# A Greasy Patch Ringed by Charge: Fitting a Minibinder to an Acetyltransferase

The target is an aminoglycoside N(6')-acetyltransferase from Francisellaceae, possibly one domain of it. Enzymes of this family inactivate aminoglycoside antibiotics by acetylating them.

The chosen site poses a mixed chemical problem. Target residues L54, F56, F108 and I112 offer hydrophobic surface, while K3, K6, K104, K110 and E107 surround it with charge. A binder must cover the first without leaving the second poorly matched. The 82-residue minibinder studied here approaches mainly with its helices 2 and 3. All structures and binding effects described are computed estimates, and none has been tested by experiment.

Target sequence: MIKLEKFTESNISDLLSELEGYDIRFLYQFGGINCQFPLDYLQIKQTMDNKLNLLFNVVNDEGKSIGHCQIIRLDQVNKKASIGRLLIYEQYRAKGFGKLMIKKLLEFAKSIGLKNITLRVFDFNSSAIKCYETIGFEKTIEEYIDIPSLKEKWKIISMEIEI

Starting binder sequence: DIFEKYAKYAYDRGDLSDKEFIIALLAASSEYLKQFGLDFSSLDKDNKINFAKNIFEVDEESLKYFDENYDEIIKEFKKKFN

Structure prediction before any mutation:
């Protein structure tokens, strides 16, 4: 079982440490194309200080931090938001925690009155796309975006769910 | 979590009434949302019940009691906790 707790400043170093050593493709999926790498304390703190973002520390039954997730671009007037920055720490993967984390995040969103949740995912992350579809997300928009640092174009898929 | 550690334990032992248990739950829910800058009291009835069910995983019997006695419970909660 897992729980979502408020992500605090004391969690930042653990998150940054977990991100150390990941390849650039993963880091763009996690942080978005506008992040500067390496990700640092200031970038995470700025995300935390944005009132439209809700950041969560994911903990297991033993109280261990096992992941991170966010609700972003919170819009309570239109009852919608996005989710992102979804990460289960490496040693806890392949145990179904990723799917459970997303379900818990959607339950929180529903409980605060949100009706529509979106996300974006690169097309090469087929396991994540399958997971999102299993939960009930549906693809909406596909577009190509430039990745300037790599001189590549990647396809990003927007998905949504009514909750 | 103080709710899970003390209030739920006391309720399971019979030391708290149904009403006292739900009021403790509402206080915990308010504190949880306050950490995010969100106002629990502004949620409608269905969302308050869903929050109890999904975040604190309160059992169906307690949720039924909350639903059936909602107005009285909310009035007493607001009197005690603003």
């Amino acid at each position: 079982m897992i729980k979502l707790e408020k992500f605090t400043e004391s969690n930042i170093s653990d998150l940054l440490s977990e991100l150390e050593g990941y390849d650039i493709r993963f880091l763009y999926q996690f942080g978005g194309i506008n992040c500067q790498f390496p990700l640092d304390y200031l970038q995470i703190k700025q995300t935390m200080d944005n009132k439209l973002n809700l950041l969560f520390n994911v903990v297991n039954d033993e109280g261990k931090s096992i992941g991170h997730c966010q609700i972003i671009r919170l819009d309570q007037v239109n009852k919608k938001a996005s989710i992102g920055r979804l990460l289960i720490y490496e040693q806890y993967r392949a145990k179904g925690f990723g799917k459970l984390m997303i379900k818990k995040l959607l339950e929180f969103a529903k409980s605060i009155g949100l009706k529509n949740i979106t996300l974006r995912v690169f097309d090469f992350n087929s396991s994540a796309i399958k997971c999102y579809e299993t939960i009930g997300f549906e693809k909406t928009i596909e577009e190509y975006i430039d990745i300037p640092s790599l001189k590549e174009k990647w396809k990003i898929i927007s998905m949504e769910i009514e909750i | 979590d103080i709710f899970e550690k003390y209030a739920k334990y006391a309720y399971d032992r019979g030391d708290l009434s149904d009403k006292e248990f739900i009021i403790a739950l509402l206080a915990a829910s308010s504190e949880y949302l306050k950490q995010f800058g969100l106002d629990f009291s502004s949620l409608d009835k269905d969302n308050k019940i869903n929050f109890a069910k999904n975040i604190f995983e309160v059992d169906e019997e307690s949720l039924k009691y909350f639903d059936e006695n909602y107005d009285e419970i909310i009035k007493e909660f607001k009197k005690k906790f603003n």

The starting design is the first current lead. Each step changes the current lead, and only a swap predicted to improve it is carried forward.

## Q35E

In the Q35E variant, recognition of the target is predicted to be poorer than in the current lead, which stays unchanged. Q35 sits on binder helix 2, where its backbone hydrogen-bonds to the target's K6 and its side chain rests against the same lysine. Glutamate might seem an ideal partner for a lysine, but the model does not place E35 reliably. Opposite charge alone is apparently not enough here.

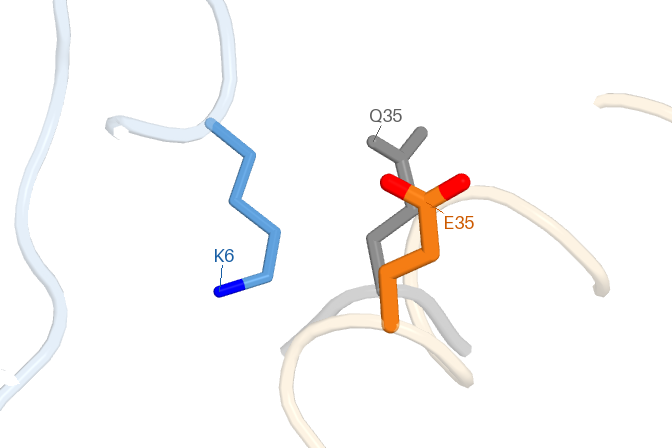
Q35E on the binder, with the old side chain in gray, the new one in orange and target residue K6 in blue. Each close-up shows one of several predicted models, with close polar atoms joined by dashes; the text goes by what most predictions agree on, which may be fewer bonds.

## Y32F/N54G

Flagging Y32F/N54G: probably looser than the current lead, by the model's estimate, so neither swap is kept. On helix 2, Y32 hydrogen-bonds through its side chain to the backbone of the target's L4 and covers F108. F32 gives up that bond but lies against both F56 and F108. On helix 3, N54 sits against the target's E107, and G54 leaves only slight contact with K104 and E107. Losing a side chain at 54 may cost more than the phenylalanine gains, but the pair cannot show which swap matters.

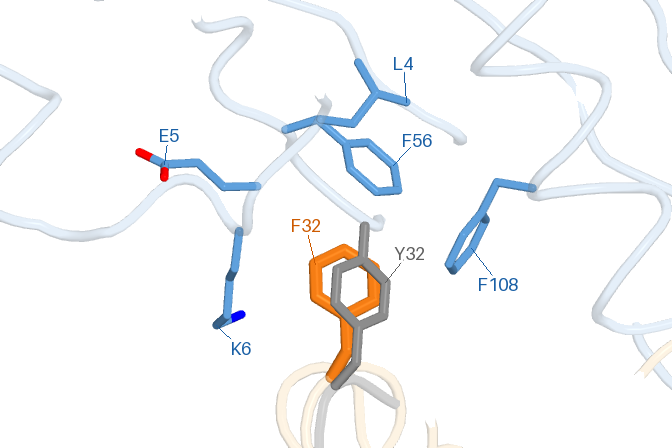
Y32F on the binder, near target residues L4, E5, K6, F56 and F108.

## Q35Y

Affinity after Q35Y is predicted to stand above that of the current lead, and Y35 is carried forward. The glutamine's backbone bond to the target's K6 disappears. In its place, the tyrosine packs against K6 and T8, and its side chain hydrogen-bonds to the backbone of F7. Nearby, Y32 now also reaches K6 and F56, and F36 reaches F108. A likely reason is that tyrosine combines a broad aromatic face with a polar hydroxyl, which suits this mixed surface.

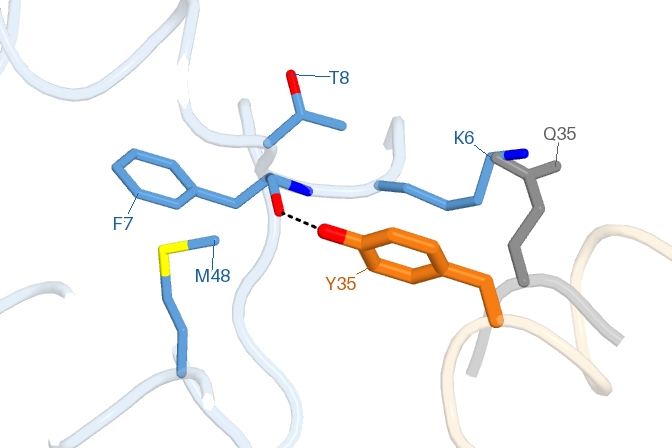
Q35Y on the binder, near target residues K6, F7, T8 and M48.

## N54G

Under the N54G variant, interaction with the target is expected to be strongly disfavoured, and N54 stays. This is the helix 3 swap seen earlier beside Y32F, now alone and on the new lead. The asparagine had rested against the target's E107; the model finds no dependable placement for G54. Glycine has no side chain to offer and tends to loosen a helix, which may explain the large loss.

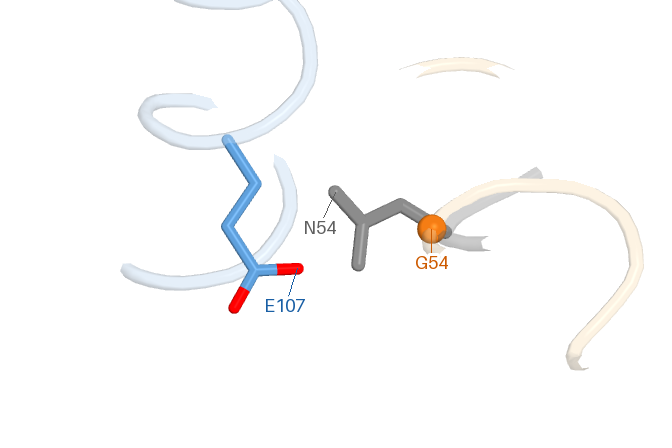
N54G on the binder, near target residue E107.

## E4D/Y35S

In the E4D/Y35S variant, recognition of the target is predicted to be far poorer than in the current lead, which is retained. On helix 1, D4 keeps the salt bridge that E4 makes with the target's K3. On helix 2, S35 restores a backbone hydrogen bond to K6 and still touches that lysine, but Y35's contacts with F7 and T8 are gone. Y32 also loses its packing on K6 and F56. Serine is probably too small to replace the tyrosine, although the paired swap leaves D4's share unresolved.

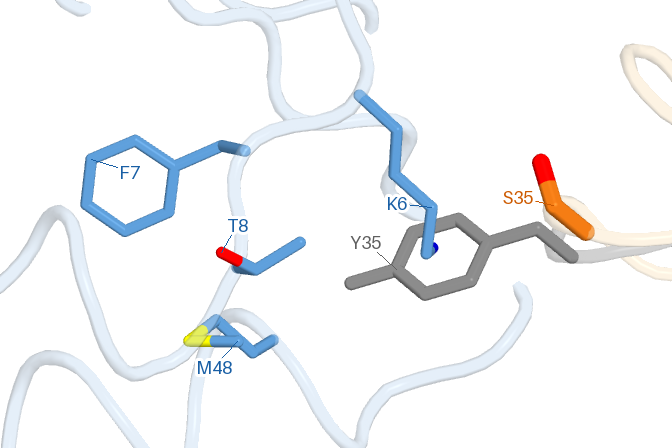
Y35S on the binder, near target residues K6, F7, T8 and M48.

## Y35E/N54G

Flagging Y35E/N54G: probably much looser than the current lead, according to the prediction, and both original residues remain. Y35 had covered the target's K6 and T8 and bonded to the backbone of F7, while N54 had lain against E107. Neither E35 nor G54 is placed with confidence. Glutamate lacks the aromatic face of tyrosine, and glycine lacks any side chain, but their separate costs cannot be read from this step.

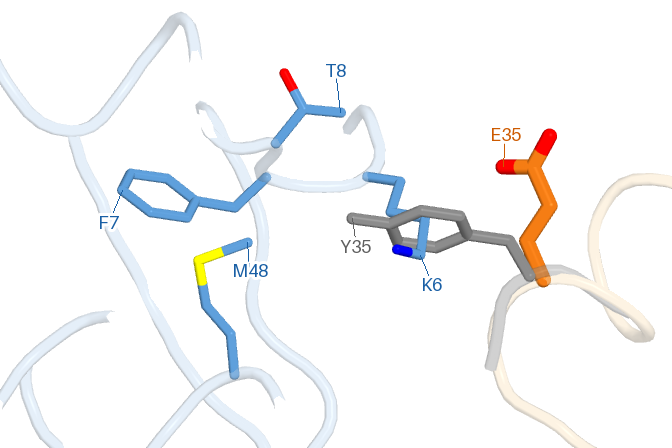
Y35E on the binder, near target residues K6, F7, T8 and M48.

## N50I

Affinity after N50I is predicted to stand far below that of the current lead, so N50 is kept. This helix 3 residue makes only slight contact with the target's S111, and the model cannot settle where I50 goes. So little contact is lost that the old interface does not explain so large a drop.

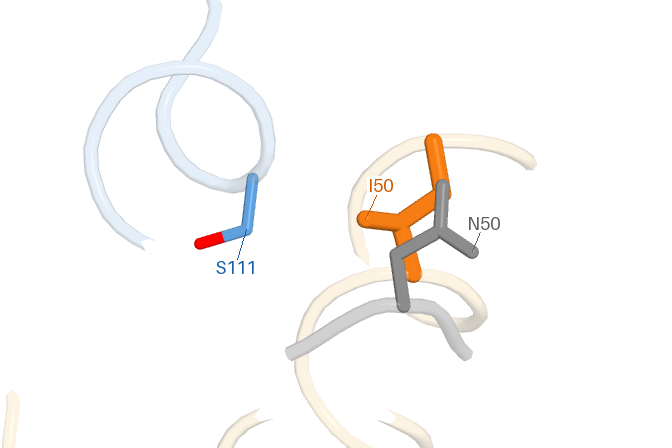
N50I on the binder, near target residue S111.

## E4Q/L33I

Under the E4Q/L33I variant, interaction with the target is expected to be strongly disfavoured, and the current lead stands. E4 on helix 1 pairs with the target's K3; glutamine is similar in size but carries no charge. L33 on helix 2 packs against F108; isoleucine is equally greasy but differently branched. Neither new residue is positioned reliably. A lost charge pair could contribute, but nothing here separates it from the change in shape.

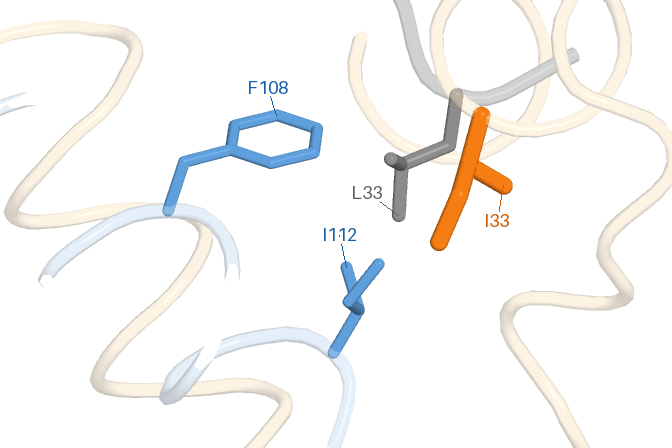
L33I on the binder, near target residues F108 and I112.

## Y32N/N50S

In the Y32N/N50S variant, recognition of the target is predicted to be far poorer than in the current lead, which does not change. Y32 covers the target's K6, F56 and F108 and hydrogen-bonds to the backbone of L4, whereas N50 only grazes S111. Both replacements lack a trustworthy placement. Asparagine has no aromatic ring to cover the hydrophobic surface, a plausible source of trouble, though the two swaps were not tested apart.

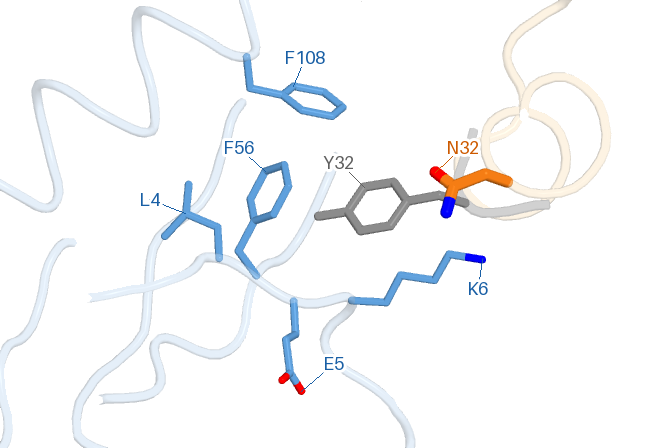
Y32N on the binder, near target residues L4, E5, K6, F56 and F108.

## L33N

Flagging L33N: probably much looser than the current lead, as modelled, and L33 remains. The leucine lies against the target's F108 from helix 2, and N33 has no well-defined position in its place. With only one swap made, the loss belongs to this position. Asparagine is polar, and probably a poor match for an aromatic neighbour that leucine can cover.

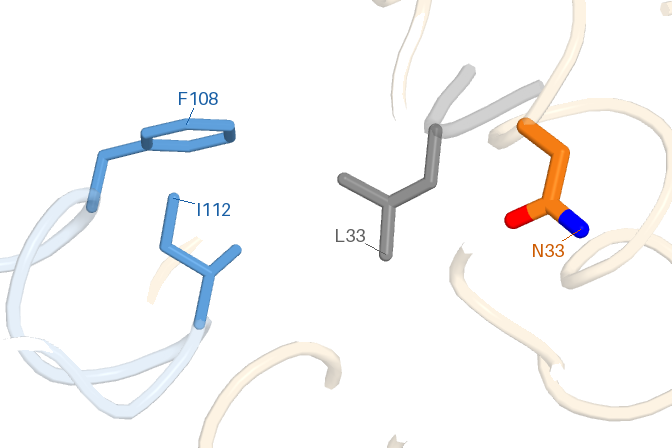
L33N on the binder, near target residues F108 and I112.

## N54S

Affinity after N54S is predicted to stand far below that of the current lead, and N54 is kept again. Serine retains some polarity but is shorter than asparagine. The contact with the target's E107 is no longer modelled with any certainty. Together with the lone glycine swap, this suggests that position 54 needs the reach of asparagine as well as its polarity.

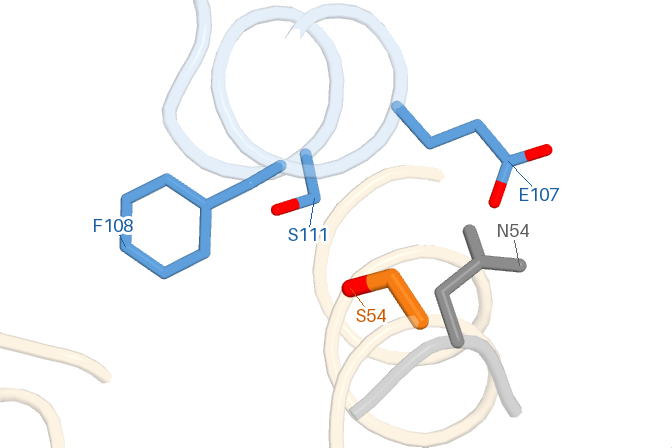
N54S on the binder, near target residues E107, F108 and S111.

## Y35V

Under the Y35V variant, interaction with the target is expected to be strongly disfavoured, so Y35 stays. Valine is hydrophobic but small, with neither an aromatic ring nor a hydroxyl. The tyrosine's packing on the target's K6 and T8 and its bond to the F7 backbone have no reliable successor. Greasiness alone does not seem to satisfy this position.

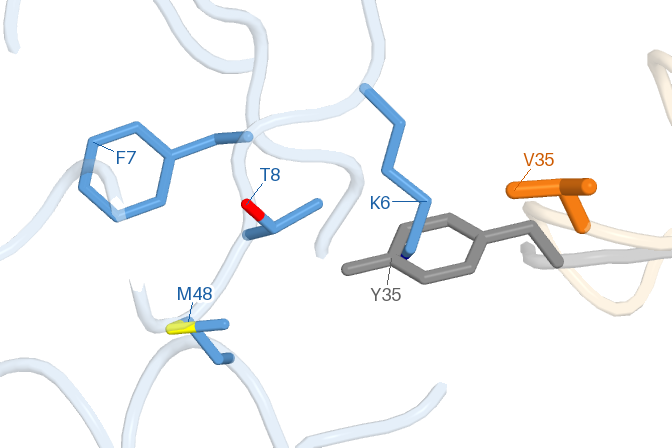
Y35V on the binder, near target residues K6, F7, T8 and M48.

## Y32F/E57D

In the Y32F/E57D variant, recognition of the target is predicted to be improved over the current lead, and both swaps are carried forward. F32 loses the side-chain bond to the backbone of the target's L4, but keeps its packing on K6, F56 and F108 and adds E5. In a loop, E57 had leaned on M1 and K3; the shorter D57 makes only slight contact with K3. The retained aromatic ring may make the lost hydroxyl affordable, but the gain belongs to the pair.

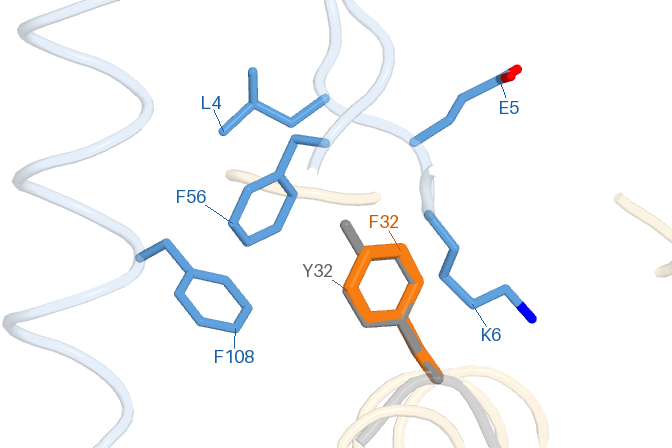
Y32F on the binder, near target residues L4, E5, K6, F56 and F108.

## F56M

Flagging F56M: probably indistinguishable from the current lead, by prediction, so the binder keeps F56. This helix 3 residue, not to be confused with the target's own F56, makes slight contact with the target's K3 before and after the swap. Elsewhere, L43 gains S111 and N50 gains hydrogen bonds to E107, while N54 loses one to the K104 backbone. These shifts may offset one another.

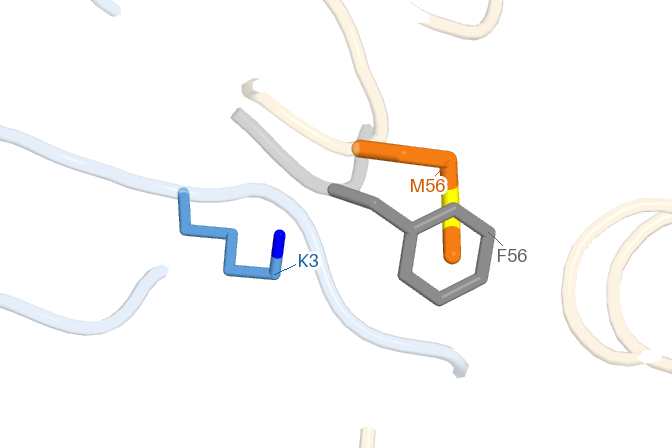
F56M on the binder, near target residue K3.

## K8W

Affinity after K8W is predicted to stand far below that of the current lead, and K8 is retained. On helix 1, K8 places its positive charge close to the target's K3, an apparent flaw. Yet W8 finds no steady contact with the target, and N54 loses its hydrogen bond to the K104 backbone. Removing a like charge evidently does not guarantee a gain; a bulky aromatic without a partner may bring costs of its own.

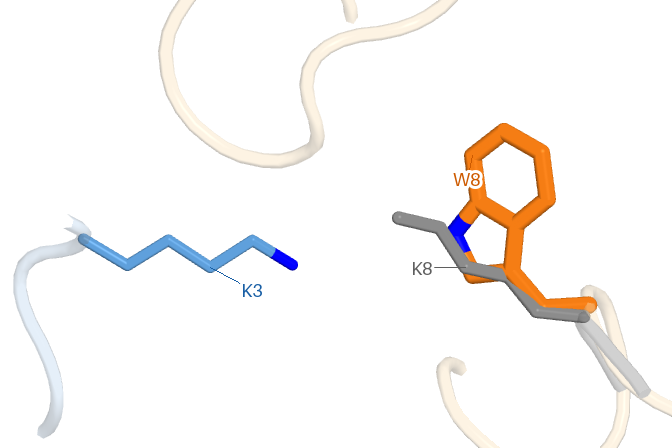
K8W on the binder, near target residue K3.

## N50I on the F32/D57 lead

Under the N50I variant, interaction with the target is expected to be favoured, and I50 joins the lead. The same swap was heavily penalised before F32 and D57 were present. In this lead N50 has no steady target contact, whereas I50 packs against K110 and S111. Added hydrophobic contact could account for the gain, but the contacts do not explain why the two backgrounds disagree.

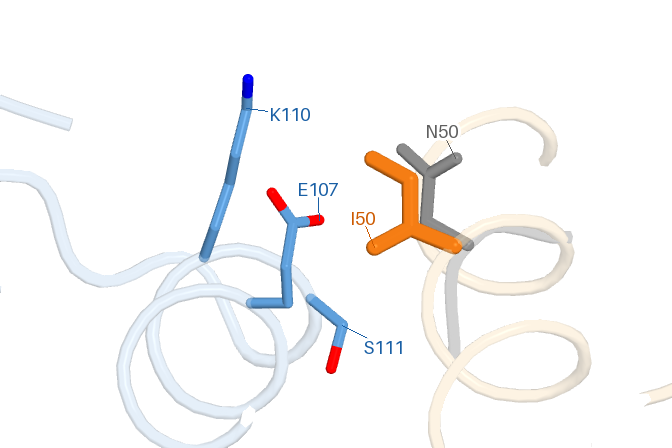
N50I on the binder, near target residues E107, K110 and S111.

## The final design

The last lead is the overall best. It differs from the start by Y32F/Q35Y/N50I/E57D and is predicted to bind far better, with a confidently modelled interface.

Final binder sequence: DIFEKYAKYAYDRGDLSDKEFIIALLAASSEFLKYFGLDFSSLDKDNKIIFAKNIFDVDEESLKYFDENYDEIIKEFKKKFN

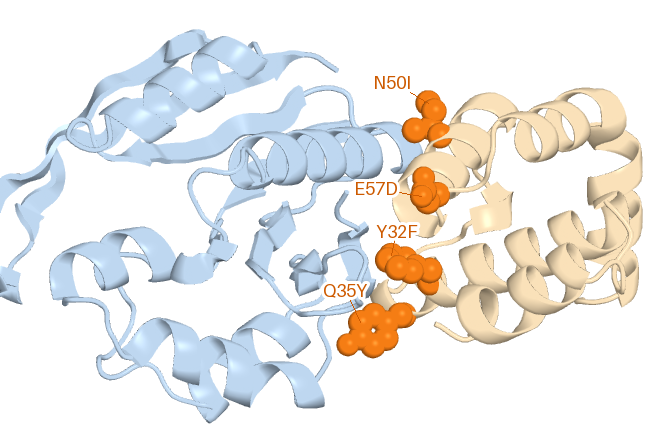
The whole final complex, with the target in pale blue, the binder in pale orange and the side chains that differ from the start as orange spheres.

## What this target wants from a binder

The predictions favor a hydrophobic core on binder helix 2, with polar contacts at its edges. Position 32 appears to want an aromatic ring: phenylalanine appears in the best design, though always tested beside another swap. Position 33 favors leucine over asparagine; isoleucine remains unresolved because it came with E4Q. Position 35 most clearly favors tyrosine, which covers the target's K6 and T8 and bonds to the F7 backbone. Glutamine is weaker there, and valine alone fails badly in the model. Glutamate and serine are also poor choices, although some of that evidence comes from paired swaps.

On helix 3, position 54 favors asparagine, beside the target's E107 and K104; glycine and serine should be avoided. Isoleucine at 50 can add contact with K110 and S111, but its value depends on the rest of the binder. On helix 1, E4 pairs with K3 and is sensibly kept, though its worth was never isolated. K8 is better left alone than replaced by tryptophan.

F36, L38, L43, N47, F51 and I55 complete the modelled interface. They were never varied, so their contacts recommend keeping them without proving that they are the best choices.